The target is the flagellar biosynthesis protein FlgN from Saccharibacillus: MSLKQLVGQLEQLNLSHIEMIEIAETKKEAVIKNDIDTFIATMNRESKLLKRIQGEDDLRAELAYAFMQERGIKSRLKLTIAEISRLVFDPDEKRELLDVHARLSETLHRLKAINETNKQLIEQALSFIDLSMELMAHRPDQEVTYQHPGAKSYGYGQSGMFNRRG

The starting binder is a nanobody, numbered sequentially along its chain: QVQLVESGGGLVQAEGSLRLSCLVSGDIFSRSILGWYRQAPGKQREFVARIYVGGDTDYADSVRGRFTISKDNSKKTLYLQMGSLQPEDTAVYYCRLRSARDYWGQGTQVTVSS

The predicted pose of the binder on its target:
């Protein structure tokens, strides 16, 4: 019973991370096009989805623990899916678990790559803004009104935080 | 098996309105990201609108305020309400479903005459 729930929860985690990939791709396009409104929206959407993913992963951990308790294992250590799979003797159930794990792992690798690309693009955009501000420093009658709020507030720091899961 | 079937395209006068539909077969509709893309003759396919699982939406700048994306999970149908149509909106419109895989419809022609 809890193995099927664990597999279902891993499927849900995979779908949620595919949604994160879509958001990351949208952020990439927003940076390239200098679309500040879309960029801000993606940052907000990322934040909400991260909270949802944390809840989904908490449930995955509970389901993994319940599965180990069913097998008489009292350990509080968090086992990897590969380690848990050695406790699964039915070949169809084992294959199902390993298949969803492989799909999730591939999704996480793709997300990491996109996040690294976005970090580099944001850093380049910040460099161009700094140069533009230097060139305009000698225009005393003009405020710097076209400074991009997203470039300062939403840069590489948030993107880097997504790479910690894995 | 997932299939996407667009409908609702056709010929419409400038400033007119049109509603596109995309019927999706399969149980993954409600847990997938859905969108509309278009391709005009001689141009690359471009993003039009997207709706996320939770209902948040994105629009291309060229259609913001004129087009509305929506969905009906019970009917497994994605919609694009297009208003204030202009000749530059003429294109083949494709629906897209993104889950573990990308799925695309065959496209529906929209032609806006001046």
């Amino acid at each position: 019973m809890s193995l099927k729930q664990l597999v279902g929860q891993l499927e849900q985690l995979n779908l949620s991370h595919i949604e994160m990939i879509e958001i990351a791709e949208t952020k990439k396009e927003a940076v390239i096009k200098n679309d500040i409104d879309t960029f801000i929206a993606t940052m907000n959407r990322e934040s909400k989805l991260l909270k949802r993913i944390q809840g989904e992963d908490d449930l995955r951990a509970e389901l993994a623990y319940a599965f180990m308790q069913e097998r008489g294992i009292k350990s509080r250590l968090k086992l990897t899916i590969a380690e848990i799979s050695r406790l699964v003797f039915d070949p169809d159930e084992k294959r199902e678990l390993l298949d969803v794990h492989a799909r999730l792992s591939e999704t996480l690798h793709r997300l990491k790559a996109i996040n690294e690309t976005n970090k580099q693009l944001i850093e380049q955009a910040l460099s161009f803004i700094d140069l533009s501000m230097e060139l305009m420093a000698h225009r005393p009658d003009q405020e710097v009104t076209y400074q991009h709020p997203g470039a300062k507030s939403y840069g590489y720091g948030q993107s880097g935080m997504f790479n910690r899961r894995g | 098996q997932v299939q996407l079937v667009e409908s609702g395209g056709g010929l419409v006068q400038a400033e007119g309105s049109l509603r596109l539909s995309c019927l999706v077969s399969g149980d993954i509709f409600s847990r997938s990201i859905l969108g509309w893309y278009r391709q005009a003759p001689g141009k690359q396919r471009e993003f039009v609108a997207r709706i996320y699982v939770g209902g948040d939406t994105d629009y291309a700048d060229s259609v913001r305020g004129r087009f509305t994306i929506s969905k009906d999970n019970s009917k497994k149908t994605l919609y694009l309400q297009m208003g204030s149509l202009q000749p530059e909106d003429t294109a083949v419109y494709y629906c897209r479903l993104r889950s573990a895989r990308d799925y695309w419809g065959q496209g529906t022609q929209v032609t806006v005459s001046s």

The site is a helical surface of FlgN where acidic E19, E22 and E25 and basic R45, K48, R52 and R110 lie alongside nonpolar L15, I18 and I23 and polar Q12 and T26. All complexes here are modeled, and the binding outcomes drawn from them are predictions rather than measurements. Every mutation is in the binder and is judged against the current lead, initially the starting nanobody.

Problem. Make a call on V53→I in CDR2: keep, cut, or indifferent?

Solution. Cut; predicted binding worsens greatly. V53 packs against target E19, and the mutant has no reliable docked position. One extra carbon may be more than this spot accommodates.

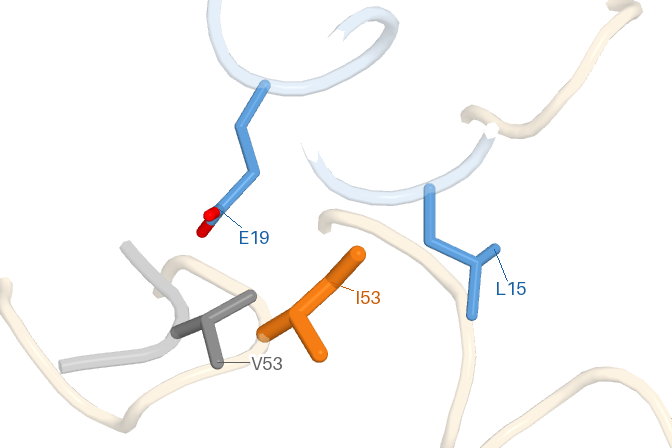
V53→I near target L15 and E19, with the old side chain gray, the new one orange and target residues blue. Each close-up shows one of several predicted models, with close polar atoms joined by dashes; the text follows the consensus of the predictions, so the two can differ.

Problem. Does D58→T in CDR2 deserve priority when choosing binders to make?

Solution. No; predicted binding falls steeply. D58 forms a salt bridge with target R45, which neutral threonine cannot do. That loss plausibly explains why the mutant finds no convincing placement.

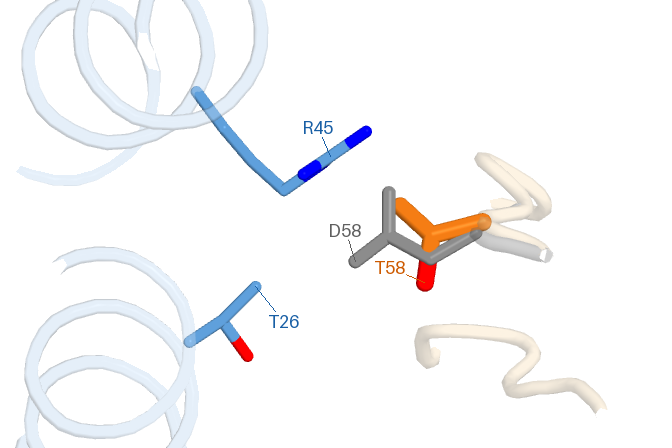
D58→T on the earlier pose, with target T26 and R45.

Problem. Would ordering Y52→G, in CDR2, give a better binder?

Solution. No, a far worse one is predicted. Y52 rests against target E22, I23 and R45 and hydrogen-bonds to T26. Glycine removes the whole side chain and may loosen the loop, and the docking becomes uncertain.

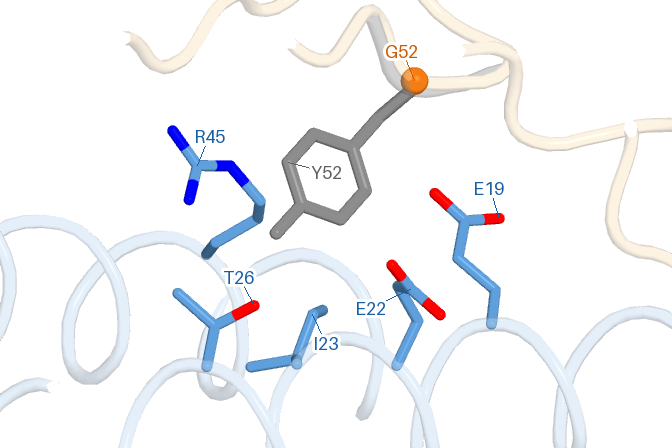
Y52→G on the earlier pose, with target E19, E22, I23, T26 and R45.

Problem. If the current lead acquires Y52→N, which way does binding move?

Solution. Sharply downward, in the prediction, with no dependable complex. Asparagine can form hydrogen bonds, but it is probably too short to cover the target surface that the ring spans.

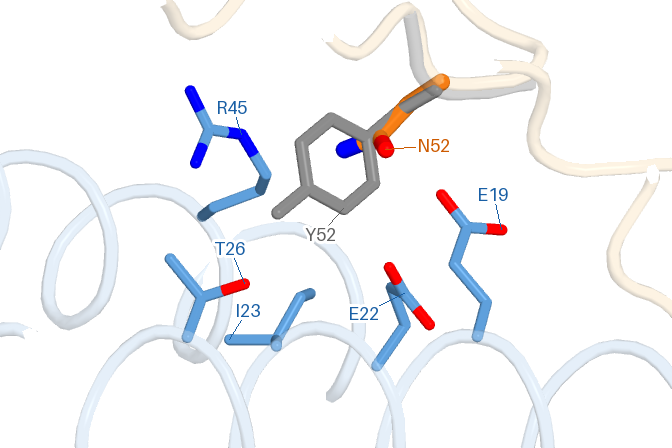
Y52→N on the earlier pose, with target E19, E22, I23, T26 and R45.

Problem. Does V53→L disrupt association with the target?

Solution. Yes, severe disruption is predicted. Valine's packing on target E19 gives way to an unsettled pose. Leucine branches differently from isoleucine yet fares similarly, which points to bulk as the difficulty.

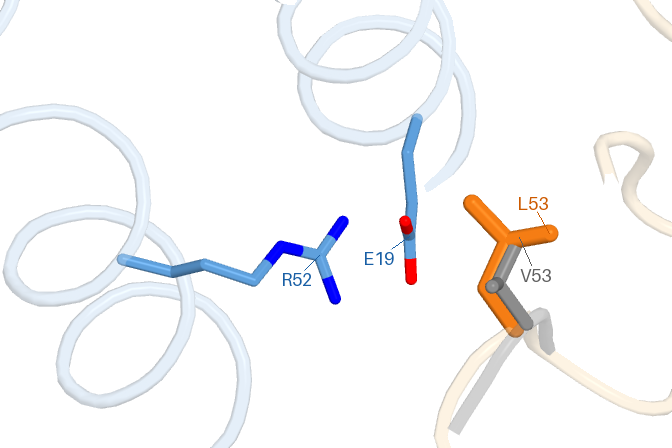
V53→L on the earlier pose, with target E19 and R52.

Problem. Keep, cut, or indifferent on I33→T in CDR1?

Solution. Cut; modeled binding is much worse. I33 lies against target E19 and E22, whose side chains offer nonpolar stems beneath their charged tips. Threonine is both smaller and more polar, and either difference could explain why it does not dock convincingly.

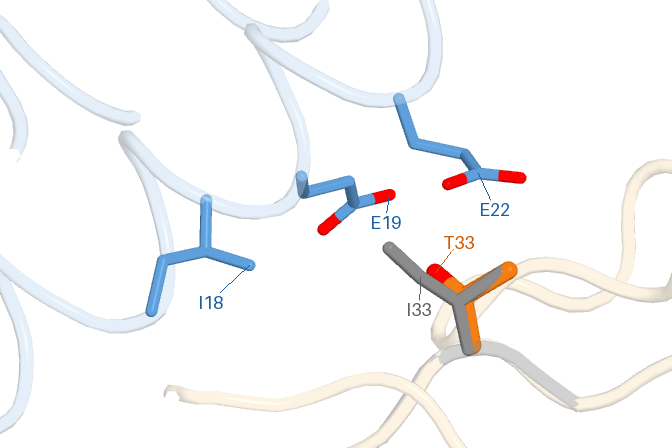
I33→T on the earlier pose, with target I18, E19 and E22.

Problem. Should G54→E in CDR2 be prioritized?

Solution. Yes; predicted binding rises. G54 only grazes target E19, whereas glutamate packs against target R52 and forms a salt bridge with it. A nearly idle position now meets an opposite charge, the likely source of the gain. This mutant becomes the current lead.

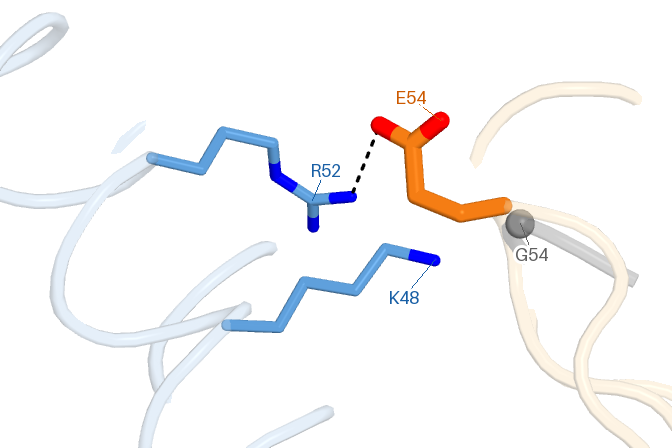
G54→E with target K48 and R52.

Problem. Would ordering R98→T, in CDR3, improve on the current lead?

Solution. No, a much poorer binder is expected. R98 packs on target I18 and forms salt bridges with E22 and E25, although it also sits near the like charge of target R110. Threonine yields no trustworthy complex, suggesting that the attractions outweigh that repulsion.

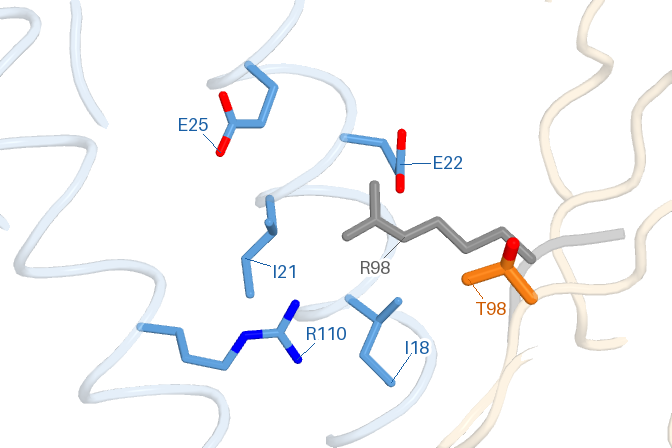
R98→T with target I18, I21, E22, E25 and R110.

Problem. Suppose the current lead takes on Y52→Q. Where does binding go?

Solution. Far downward, by prediction. In this lead, Y52 packs on target E19, E22, I23 and R45. Glutamine reaches farther than asparagine but still lacks a broad, flat face, which may be why its placement is also uncertain.

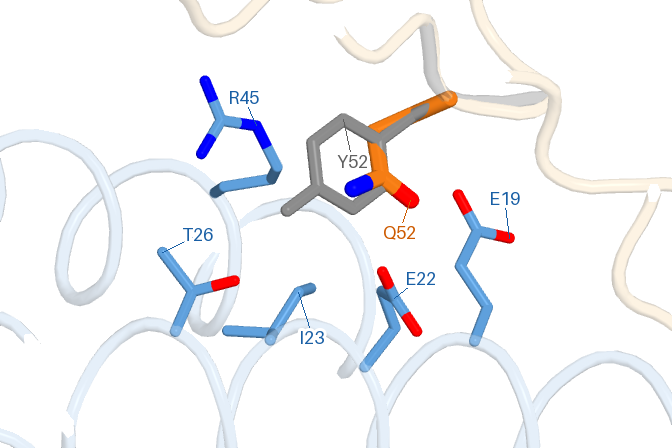
Y52→Q on the earlier pose, with target E19, E22, I23, T26 and R45.

Problem. With E54 now present, does V53→I disrupt association?

Solution. Yes, modeled association suffers badly. Here V53 both packs on target E19 and hydrogen-bonds to it through the backbone. Isoleucine docks and keeps the packing but loses that bond, perhaps because its bulk nudges the loop away.

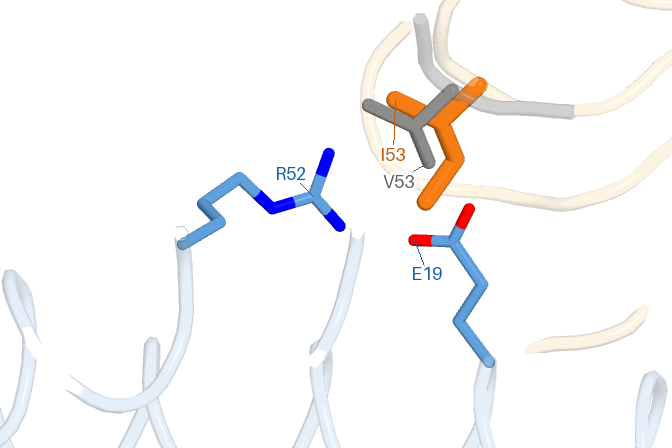
V53→I with target E19 and R52.

Problem. What is the call on D56→P in CDR2: keep, cut, or indifferent?

Solution. Cut; predicted binding drops heavily, and no clear pose emerges. D56 packs against target R45 and pairs with its charge. Proline removes the acid and constrains the backbone, and this mutant cannot separate the two effects.

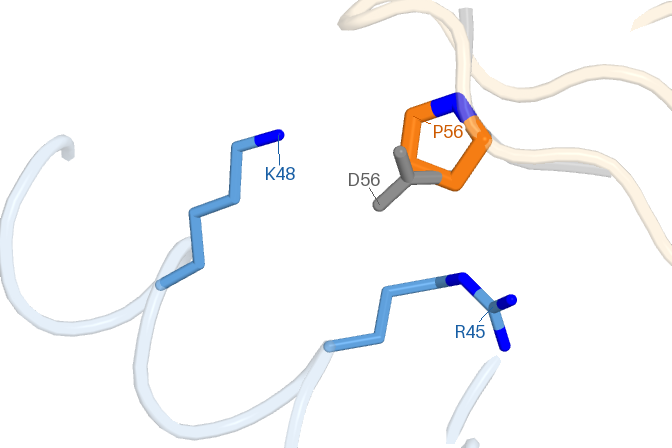
D56→P on the earlier pose, with target R45 and K48.

Problem. Should R98→H be a priority for making?

Solution. No; computed binding falls a long way, with the docking unresolved. Histidine is shorter than arginine and mostly uncharged at neutral pH, so it probably cannot sustain the salt bridges to target E22 and E25.

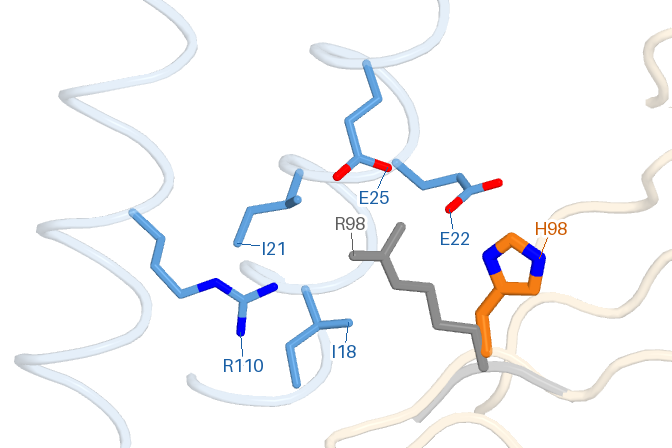
R98→H on the earlier pose, with target I18, I21, E22, E25 and R110.

Problem. Would ordering Y52→S yield a better binder?

Solution. No, the prediction is far worse, without a credible complex. Serine retains a hydroxyl but not the ring that lies across target E19, E22, I23 and R45. Together, the replacements at this position suggest that the ring's packing is what matters.

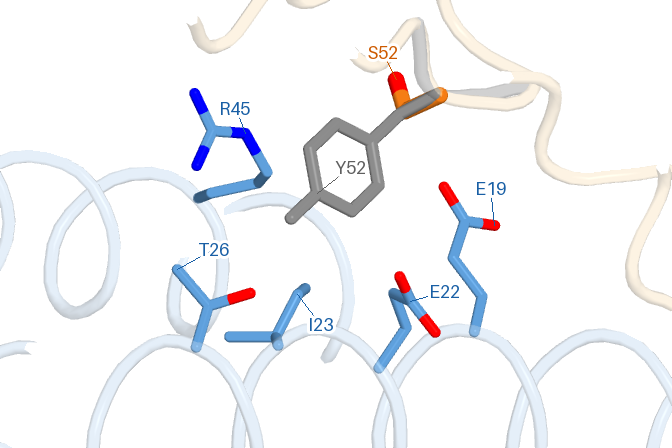
Y52→S on the earlier pose, with target E19, E22, I23, T26 and R45.

Problem. If the current lead gains S99→M in CDR3, which way does binding move?

Solution. Steeply downward, as modeled. S99 just brushes target L15 and I18. The mutant docks differently, with methionine against target I40, so this new hydrophobic contact belongs to another arrangement instead of adding to the existing interface.

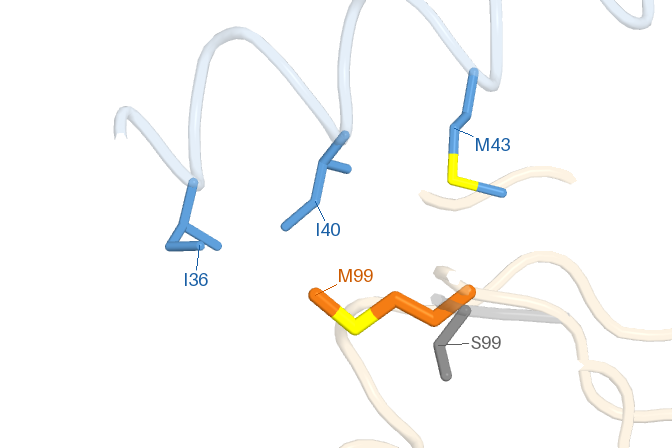
S99→M with the old binder laid onto the new pose, showing target I36, I40 and M43.

Problem. Does I33→V disrupt association?

Solution. No, association is predicted to strengthen. Valine keeps the packing on target E19 and E22. Elsewhere, binder I28 gains packing on target L15, V53 reaches target R52, and the A100 backbone hydrogen-bonds to target R110. Binder Y52 loses its contact with E22, and framework D61 no longer sits near the like-charged target D35.

The smaller side chain may let the loops settle more favorably. Because valine and threonine are similar in size, polarity now looks like threonine's trouble. The current lead carries V33 and E54 forward.

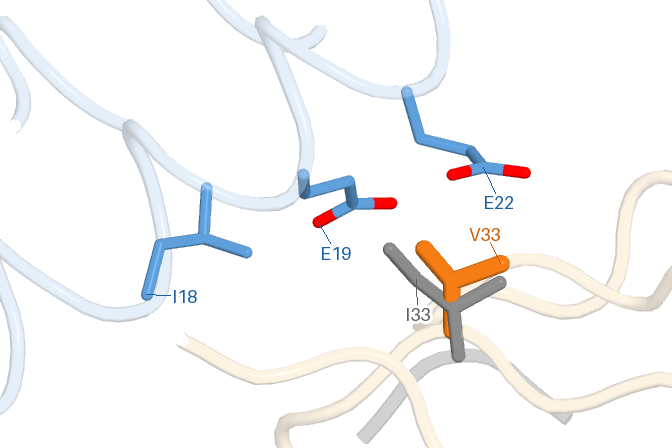
I33→V with target I18, E19 and E22.

Problem. Is D58→E a keep, a cut, or a matter of indifference?

Solution. A cut; predicted binding worsens. Glutamate preserves the salt bridge to target R45 and adds packing there, while binder Y52 gains contact with E19 and E22. However, binder R31 loses its hydrogen bond to target Q12, and the T57 backbone loses one to R45. The longer acid may shift the binder, so length appears to matter along with charge.

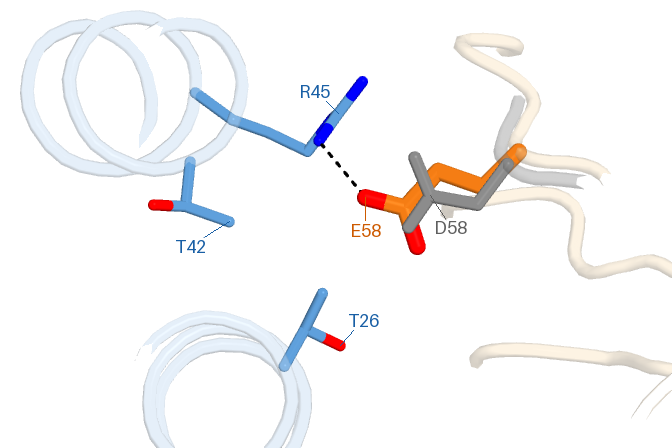
D58→E with target T26, T42 and R45.

Problem. Does V53→S merit priority?

Solution. Yes; modeled binding rises. V53 packs on target E19 and R52. Serine keeps the backbone hydrogen bond to E19 and trades that packing for hydrogen bonds to both residues. Binder Y52 gains packing on E19, while the T57 backbone bond to R45 is lost. A small hydroxyl seems to suit these charged neighbors better than a hydrocarbon does, and the mutation is kept.

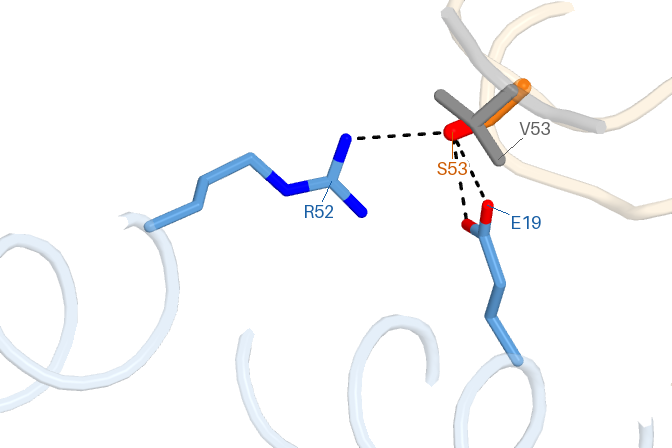
V53→S with target E19 and R52.

The best design combines I33→V, V53→S and G54→E, and it has a confidently modeled interface and far better predicted binding than the start: QVQLVESGGGLVQAEGSLRLSCLVSGDIFSRSVLGWYRQAPGKQREFVARIYSEGDTDYADSVRGRFTISKDNSKKTLYLQMGSLQPEDTAVYYCRLRSARDYWGQGTQVTVSS

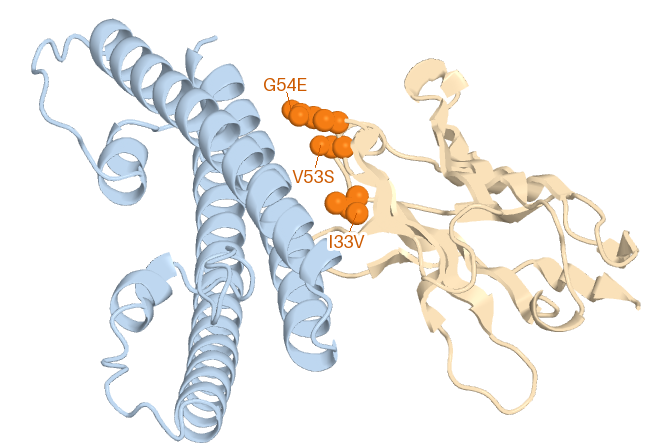
The final complex, with the target pale blue, the binder pale orange and side chains that differ from the start as orange spheres.

For this target, the predictions favor a binder that answers each charged patch with the opposite charge. Binder R50, R96 and R98 pair with target E22, and R98 also reaches E25, though only R98 among them is tested by mutation. Aspartates at binder 56 and 58 hold target R45, and glutamate at 54 engages target R52.

Around these pairs, the predictions favor tyrosine at binder 52 across target E19, I23 and R45, a compact nonpolar valine at 33, and a small hydrogen-bonding serine at 53. Binder I28 and R31 cover target L15. The models disfavor larger hydrophobic residues at 53, threonine at 33, methionine at 99, proline at 56, a neutral or longer side chain at 58, and small or nonaromatic replacements for Y52. They likewise argue against giving up the length and positive charge of R98.